The target is an acylphosphatase, from a family of small enzymes that hydrolyse acyl phosphates, and the chain shown may be one domain of it. The binder is a nanobody of 124 residues, numbered here straight along the chain.

Target sequence: MTRRVRALVSGDVQGVGYRWFVRGRAQERGLGGSATNLADGRVEVVLEGPDDDVLAVLRGLTGPDAAGRPTGADVVDEDPQSESGFRTG

Starting nanobody: QVQLQESGGGLVQAGGSLKLSCTASGLTIRYYTMGWFRQIARKKREFVASIDSEDGSTNYLDSVKGRFIISRDDAKNTLYLQMNSLKPEDTAVYYCAAIFDLRDLEDPRSYNYWGQGTQVTVSS

Backbone model:
Amino acid sequence: MTRRVRALVSGDVQGVGYRWFVRGRAQERGLGGSATNLADGRVEVVLEGPDDDVLAVLRGLTGPDAAGRPTGADVVDEDPQSESGFRTG
Amino acid sequence: QVQLQESGGGLVQAGGSLKLSCTASGLTIRYYTMGWFRQIARKKREFVASIDSEDGSTNYLDSVKGRFIISRDDAKNTLYLQMNSLKPEDTAVYYCAAIFDLRDLEDPRSYNYWGQGTQVTVSS
């Protein structure tokens, strides 16, 4: 099953390598999506791909190996968009 | 915008039942550990029950085990607390809470999102 999620990640997550951390984890599993700094200081993470791979990366977004100090995430499901490749912005 | 909204509270006789609901917007509850807490005036919020996002495992305060059942309906994005065999000591404001991280599931300080609360009053 293909799944798409959008997570708005809070904490000390900008300017600390967080988007590159997310990209690395997504690339290890071949996921599509993006990690984008938002003006309010959060990082917007989109992950799309097989259910188990999306869930694995999602659970790590605030885990102990994450760059910076993520403190939480607002996560919603979205309809899949057939996205490939992972972008940072 | 994230919002948790409780409903279903009210006045009930001892021995009766109530079912509380908590509907979420701005987050998809299946990715969260969801919990119910309760508060009697001027006391700390007390853990009541939780349901884990990963395997759906549940935990209960000892004094409510066998009487209260936590559940969720992912399609409706709604958490429930079925409260049976109610006692006057169950009288409290009941709060729905959510945490993306699984640390300290019983500690209210670990939960990131909270509802406004719904009053449950159990008369003798």

The site on the target combines a strand surface (Arg3, Val5 and Ala73 to Asp77), a helix offering Leu55, Leu58 and Arg59, and a loop with Thr62 and Gly63. It is a greasy patch with charges around it and exposed strand backbone. The nanobody meets it mostly with its first loop, CDR1, and its third, CDR3. All structures and outcomes here are computed, not measured: each effect comes from comparing how a structure prediction model rates the interfaces.

We begin in CDR1 with p.Thr28Lys. Thr28 of the binder pairs backbone to backbone with target Val75, rests on Val76, and hydrogen-bonds through its side chain to the backbone of Asp77. The substitution is predicted to reduce affinity for the target greatly, so the incumbent stays. The model finds no reliable placement for Lys28. Probably the long side chain does not fit where a compact hydroxyl did.

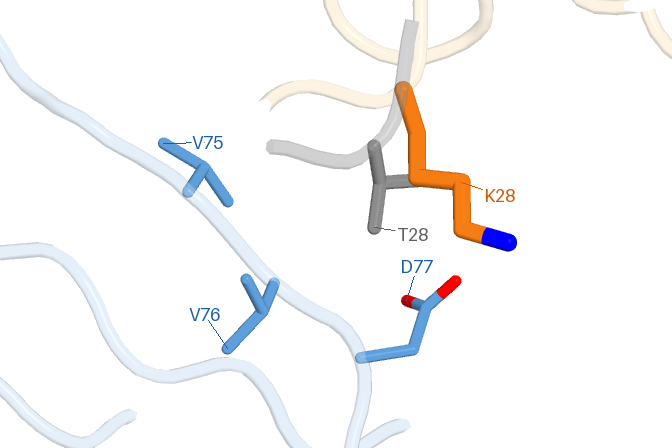
Close-up of p.Thr28Lys, with the old side chain in gray, the new one in orange, and target residues Val75, Val76 and Asp77 in blue. The close-ups each come from a single predicted structure, whose polar contacts are dashed; the discussion ignores those that don't recur across predictions.

The next mutant pairs p.Glu54Ile in CDR2 with p.Asn112Thr in CDR3. Glu54 only grazes target Arg59, and Asn112 only grazes Thr71 and Gly72. Versus the incumbent, this variant is probably the weaker binder, and it is set aside. Ile54 now lies against Arg59, but Thr112 has no lasting contact, and framework Val2 loses its touch on Asp74. Isoleucine cannot offer arginine a charge, which may matter, though the pair is not separated.

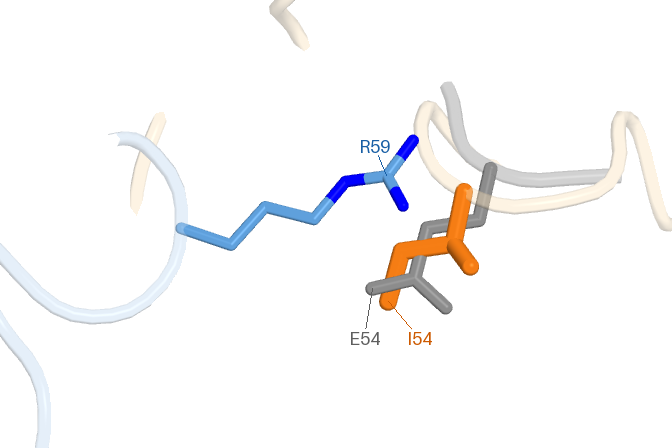
Close-up of p.Glu54Ile beside target Arg59.

Now two CDR1 neighbours change together: p.Tyr31Val and p.Tyr32Asp. Tyr31 hydrogen-bonds to target Arg3 and Asp77 and covers Val5, Leu55, Leu58 and Val75. Tyr32 hydrogen-bonds to the backbone of Ala73 and Val75 and rests on Val75. The pair in the binder: likely a much poorer binder than the incumbent, which remains. Neither new residue is placed with confidence. Both aromatic rings are gone, a plausible cause, but the shares cannot be divided.

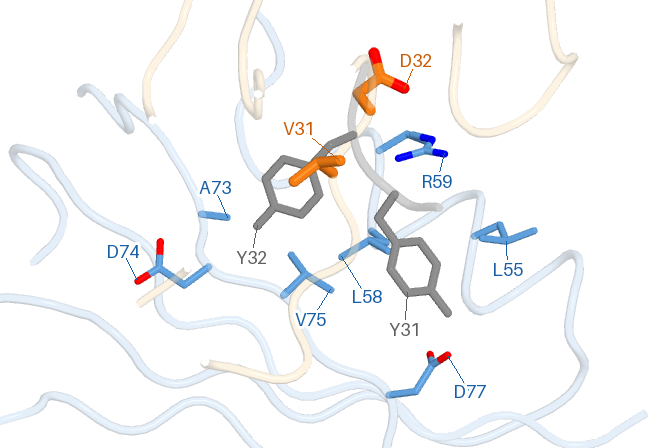
p.Tyr31Val and p.Tyr32Asp laid onto the earlier design's pose, with target Leu55, Leu58, Arg59, Ala73, Asp74, Val75 and Asp77.

In CDR3 we try p.Phe100Val. Phe100 fills a patch made by target Leu58, Thr62, Ala73 and Val75. The entry for p.Phe100Val against the target reads as a large predicted regression from the incumbent, which is kept. The model cannot settle Val100 at the site. Valine is still greasy but much smaller, so it probably covers too little of the patch.

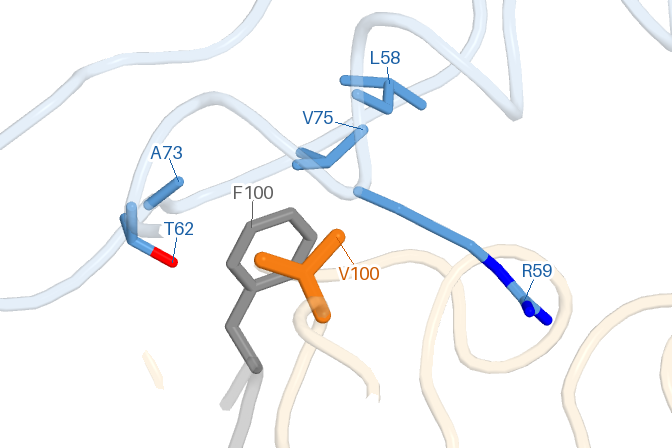
Close-up of p.Phe100Val with target Leu58, Arg59, Thr62, Ala73 and Val75.

Back in CDR1, p.Tyr31Phe removes a single hydroxyl from the residue that bonds to target Arg3 and Asp77 while covering the greasy patch. The interface after this substitution is plausibly far less stable, and the incumbent holds. Phe31 still lies over Val5, Leu55, Leu58 and Val75, and touches Arg3 and Asp77, but without hydrogen bonds. The inference is that the hydroxyl matters here as well as the ring.

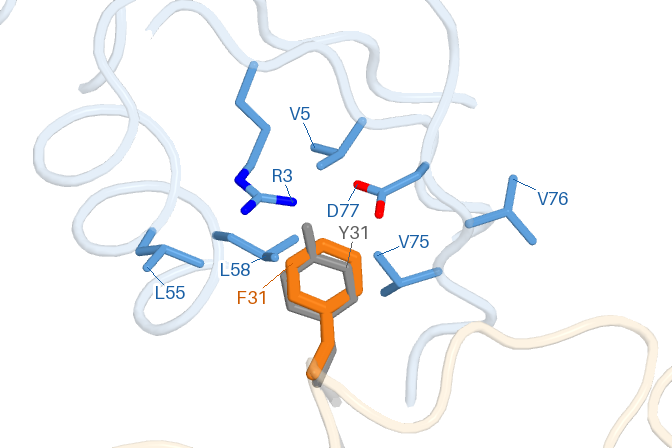
Close-up of p.Tyr31Phe with target Arg3, Val5, Leu55, Leu58, Val75, Val76 and Asp77.

The following mutant carries p.Thr28Tyr and p.Tyr31Thr, at the position that hydrogen-bonds to Val75 and Asp77 and the one that bonds to Arg3 and Asp77. Together they are predicted to reduce affinity for the target greatly, and neither is carried forward. Both new side chains lack a dependable position. A bulky ring replaces a small residue and a small residue replaces a ring, so size may be wrong at both places, but the two effects are not isolated.

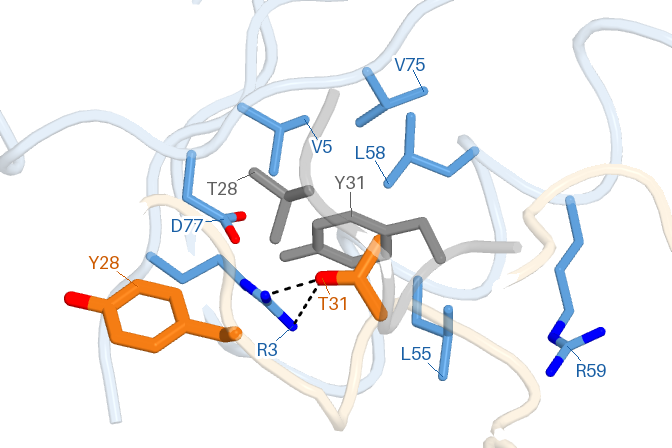
Close-up of p.Thr28Tyr and p.Tyr31Thr with target Arg3, Val5, Leu55, Leu58, Arg59, Val75 and Asp77.

Next is p.Tyr32Glu, alone, where Tyr32 bonds to the backbone of target Ala73 and Val75 and rests on Val75. Versus the incumbent, this variant is probably by far the weaker binder, so Tyr32 stays. Glu32 has no trustworthy pose. It loses the ring and brings a negative charge close to target Asp74, which is likely unfavourable.

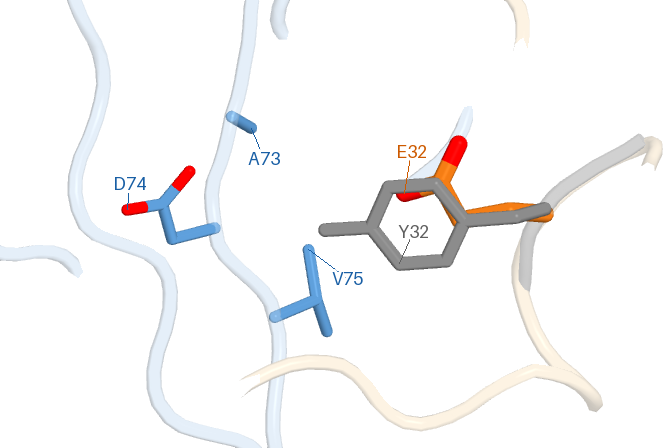
p.Tyr32Glu laid onto the earlier design's pose, with target Ala73, Asp74 and Val75.

Now p.Tyr31Val comes by itself, replacing the tyrosine that holds Arg3 and Asp77 and covers the leucines. The substitution in the binder: likely a much poorer binder than the incumbent, which is unchanged. Val31 is not placed reliably. Valine has neither the ring's reach nor a hydroxyl, which probably accounts for the drop.

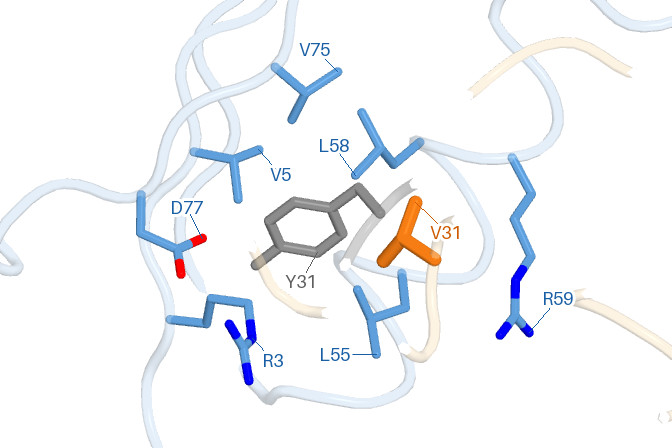
Close-up of p.Tyr31Val with target Arg3, Val5, Leu55, Leu58, Arg59, Val75 and Asp77.

A triple mutant follows: p.Leu27Tyr in CDR1, p.Ser53Asp in CDR2 and p.Tyr113Asn in CDR3. Leu27 brushes target Val75 and Val76, Ser53 has no steady contact, and Tyr113 hydrogen-bonds to Asp74. The entry against the target is a predicted regression from the incumbent, and none of the three is kept. Tyr27 still only brushes the valines, Asp53 forms a salt bridge with Arg59, and Asn113 is left at the edge of Asp74. The lost bond to Asp74 may outweigh the new salt bridge, but the trio is not taken apart.

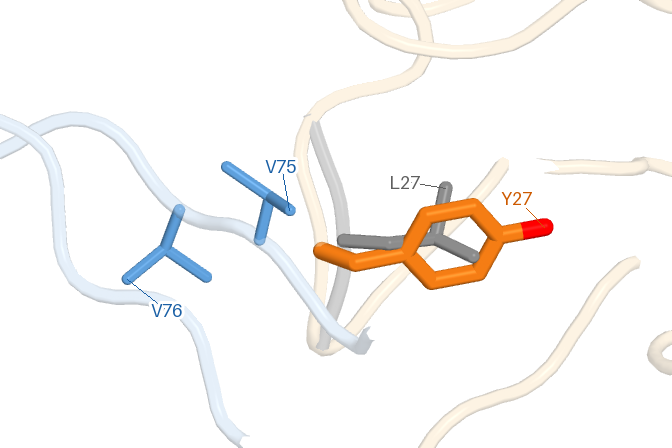
Close-up of p.Leu27Tyr with target Val75 and Val76.

Another triple: p.Gly26Val, p.Phe100Lys and p.Asn112Gln. Gly26 lightly meets target Asp74 and Val76, Phe100 fills the patch around Leu58 and Val75, and Asn112 skims Thr71 and Gly72. The interface is plausibly far less stable, and the incumbent survives. None of the new residues is confidently positioned. A charged lysine in a greasy patch is a likely contributor, though not a proven one.

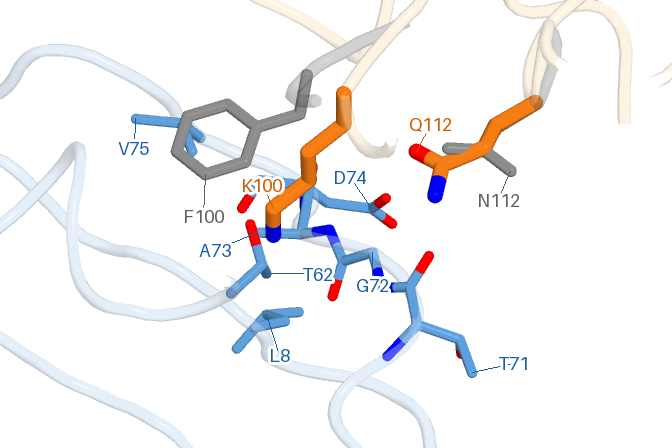
p.Phe100Lys and p.Asn112Gln laid onto the earlier design's pose, with target Leu8, Thr62, Thr71, Gly72, Ala73, Asp74 and Val75.

Then p.Leu27Trp joins p.Tyr32Asn. Leu27 again has only light contact with the valines, while Tyr32 bonds to the backbone of Ala73 and Val75. The pair is predicted to reduce affinity for the target greatly, and it is dropped. Neither Trp27 nor Asn32 finds a firm place. Asparagine can hydrogen-bond but has no ring to rest on Val75, which may be part of the story.

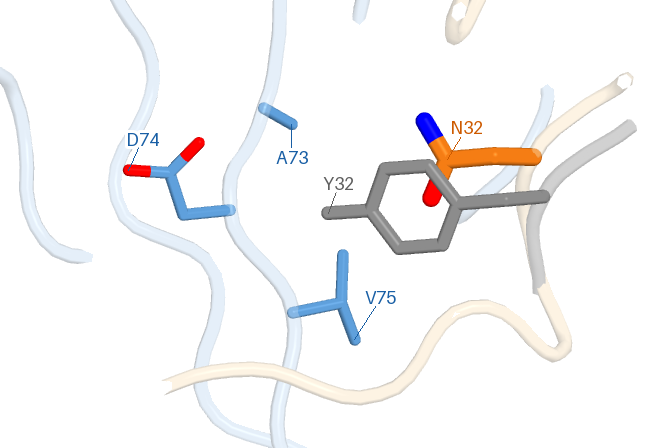
Close-up of p.Tyr32Asn with target Ala73, Asp74 and Val75.

In CDR3, p.Asp101Asn pairs with p.Tyr113Leu. Asp101 sits at the margin of target Thr62, and Tyr113 hydrogen-bonds to Asp74. Versus the incumbent, this variant is probably much the weaker binder, and the incumbent stands. Both new residues are left without a clear pose. Leucine cannot make the hydrogen bond to Asp74, a possible reason, with the part played by Asn101 unknown.

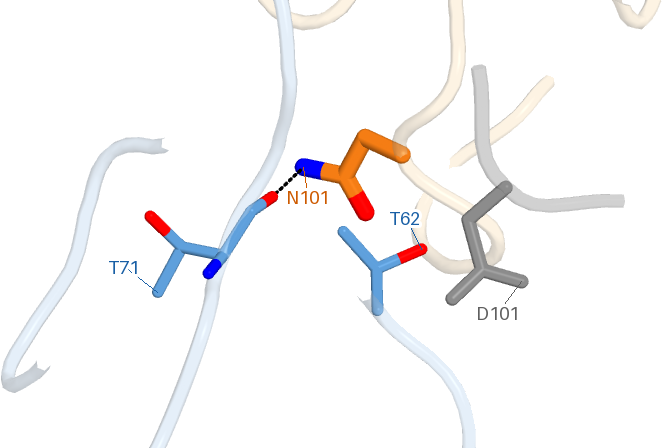
Close-up of p.Asp101Asn with target Thr62 and Thr71.

With p.Tyr32Ala, nearly the whole side chain that bonds to Ala73 and Val75 is cut away. The substitution in the binder: likely a much poorer binder than the incumbent, so tyrosine remains. Ala32 has no assured placement. It offers neither ring nor polar group, which fits the size of the drop.

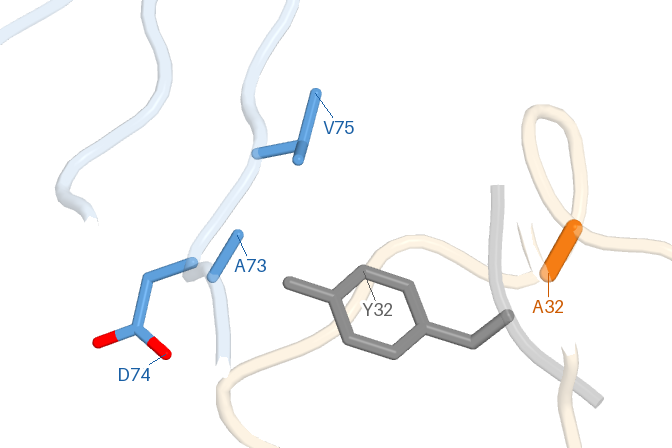
Close-up of p.Tyr32Ala with target Ala73, Asp74 and Val75.

The same position now receives p.Tyr32Arg, again in place of the tyrosine bonded to the backbone of Ala73 and Val75. The entry against the target is a large predicted regression from the incumbent, which is retained. The model is unsure where Arg32 goes. Arginine is long and polar, and its charge might even suit Asp74, but it has no aromatic ring, and that is probably what is missed.

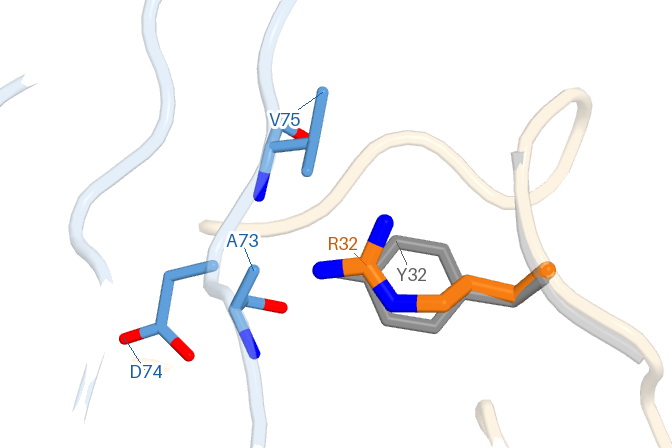
p.Tyr32Arg laid onto the earlier design's pose, with target Ala73, Asp74 and Val75.

With p.Tyr32Phe, the ring stays and only the hydroxyl goes from the residue that bonds to Ala73 and Val75. The interface is plausibly less stable, though the drop is smaller than for the other single changes here. The incumbent keeps Tyr32. Phe32 still rests on Val75 but makes no hydrogen bonds, so the ring probably does part of the job and the polar group the rest.

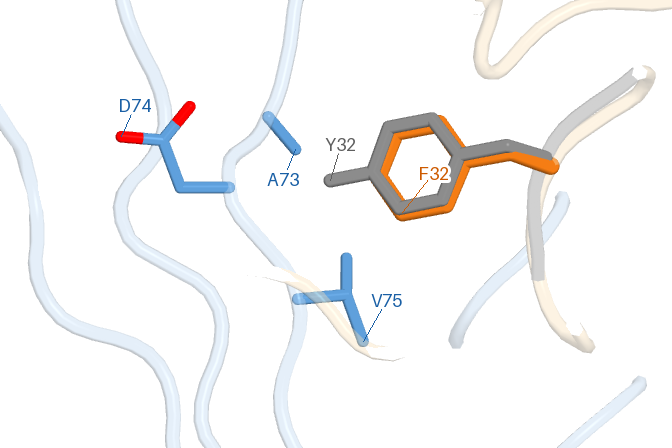
Close-up of p.Tyr32Phe with target Ala73, Asp74 and Val75.

The next mutant combines p.Thr28Ser, p.Asp101Gln and p.Tyr113Asn. Thr28 bonds to Val75 and Asp77, Asp101 just reaches Thr62, and Tyr113 bonds to Asp74. Together they are predicted to enhance affinity for the target, and all three are carried forward. Ser28 keeps both hydrogen bonds, Gln101 rests on Thr62 and bonds to its backbone, and Asn113 merely skirts Asp74. The new contact from Gln101 is a reasonable explanation, but no single change can claim the gain.

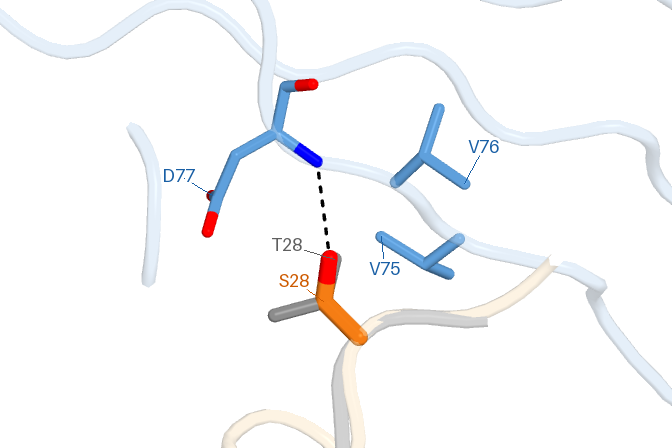
Close-up of p.Thr28Ser with target Val75, Val76 and Asp77.

On this new incumbent we test p.Tyr31Phe, p.Tyr32Phe and p.Phe100Tyr together. Tyr31 now also bonds through its own backbone to target Arg59; Tyr32 and Phe100 keep their earlier contacts. Versus the incumbent, the variant is probably by far the weaker binder, and nothing is kept. All three residues lose a confident pose. Two hydroxyls leave CDR1 and one enters a greasy patch, a likely mismatch, though the shares stay unknown.

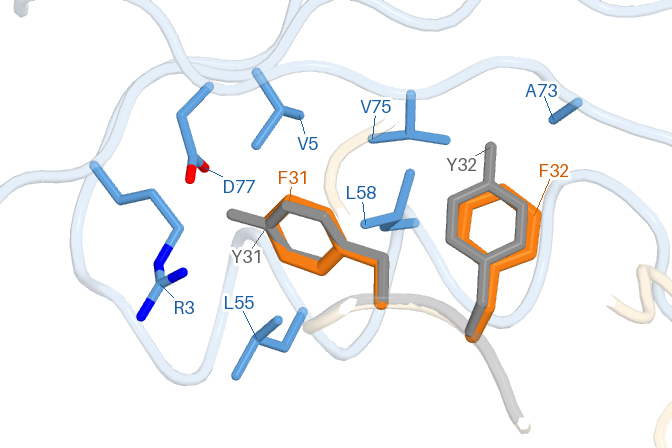
p.Tyr31Phe and p.Tyr32Phe laid onto the earlier design's pose, with target Arg3, Val5, Leu55, Leu58, Ala73, Val75 and Asp77.

Position 32 returns with p.Tyr32His, replacing the tyrosine that bonds to the backbone of Ala73 and Val75. The substitution in the binder: likely a better binder than the incumbent, and His32 is carried forward. It repeats the contacts of Tyr32. Around it, Glu54 now rests on Arg59 and Asn113 bonds to Asp74, Gln101 shifts its bond from Thr62 to the backbone of Arg59, and Tyr31 and Ser53 give up bonds to Arg59. Histidine is both aromatic and polar, which probably lets it stand in for tyrosine; why it does better is less clear.

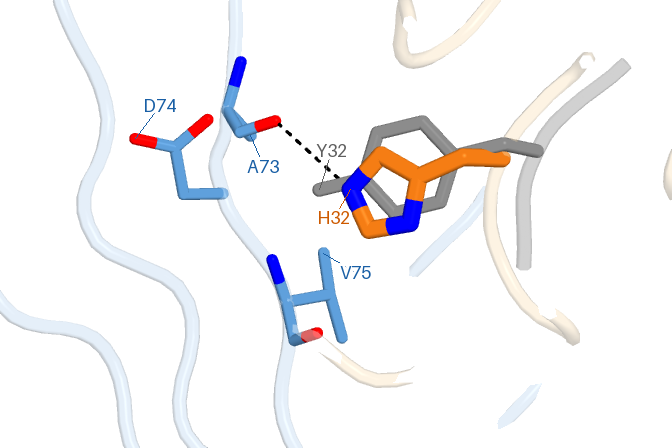
Close-up of p.Tyr32His with target Ala73, Asp74 and Val75.

Finally for CDR3, p.Ile99Val comes with p.Leu102Pro. Neither old residue has a steady contact with the target. The entry against the target is a predicted improvement on the incumbent, and both are kept. The new residues do not touch the target either. Nearby, Asn112 gains a hydrogen bond to Asp74, while His32 loses its bond to Ala73. The contacts do not really explain the gain; proline stiffens a backbone, so a steadier loop is one possibility.

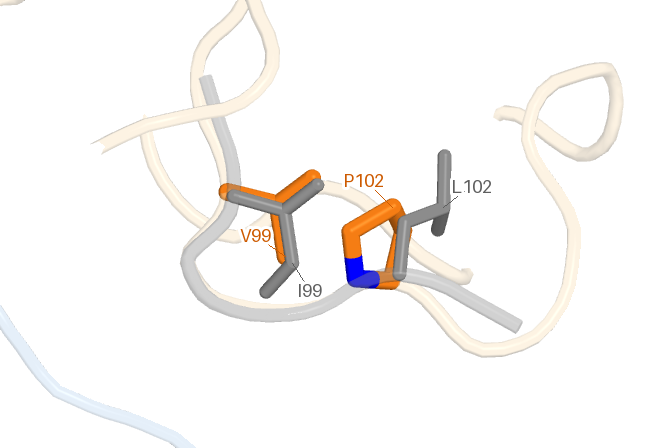
Close-up of p.Ile99Val and p.Leu102Pro, with no target residue close enough to be drawn.

That mutant is the best of the series, and it is predicted to be far better than the starting nanobody. It carries p.Thr28Ser, p.Tyr32His, p.Ile99Val, p.Asp101Gln, p.Leu102Pro and p.Tyr113Asn.

Final nanobody: QVQLQESGGGLVQAGGSLKLSCTASGLSIRYHTMGWFRQIARKKREFVASIDSEDGSTNYLDSVKGRFIISRDDAKNTLYLQMNSLKPEDTAVYYCAAVFQPRDLEDPRSYNNWGQGTQVTVSS

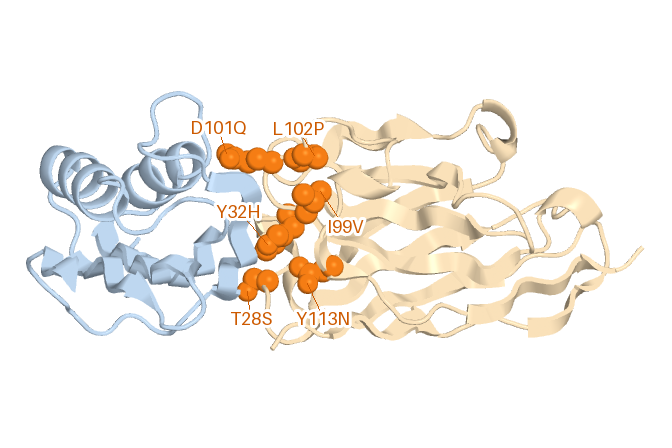
The whole final complex, with the target in pale blue, the binder in pale orange, and the side chains that differ from the start as orange spheres.

So what does this target want from a binder? The predictions favor a core of three aromatic residues. Position 31 wants tyrosine, with a ring for the greasy patch and a hydroxyl for Arg3 and Asp77; valine and phenylalanine each fail there alone. Position 32 wants a ring that can also hydrogen-bond to the strand backbone: histidine ranks above tyrosine, and tyrosine above phenylalanine, while alanine, glutamate and arginine do much worse. Position 100 favors phenylalanine over the smaller valine; lysine and tyrosine also fare badly there, but only in company.

Position 28 seems to want a small hydroxyl residue. Threonine and serine both serve, lysine does not, and tyrosine is doubtful because it was tried only in a pair.

At the rim the lessons are softer. Glutamine at 101 and asparagine at 113 arrive in a favorable trio, yet asparagine at 113 also appears in an unfavorable one. In the final model Glu54 forms a salt bridge with Arg59, and Asn112 and Asn113 bond to Asp74, so polar side chains look sensible there. What the predictions advise against is trading the central rings for small or charged residues, or counting on one new rim salt bridge to make up for contacts lost elsewhere.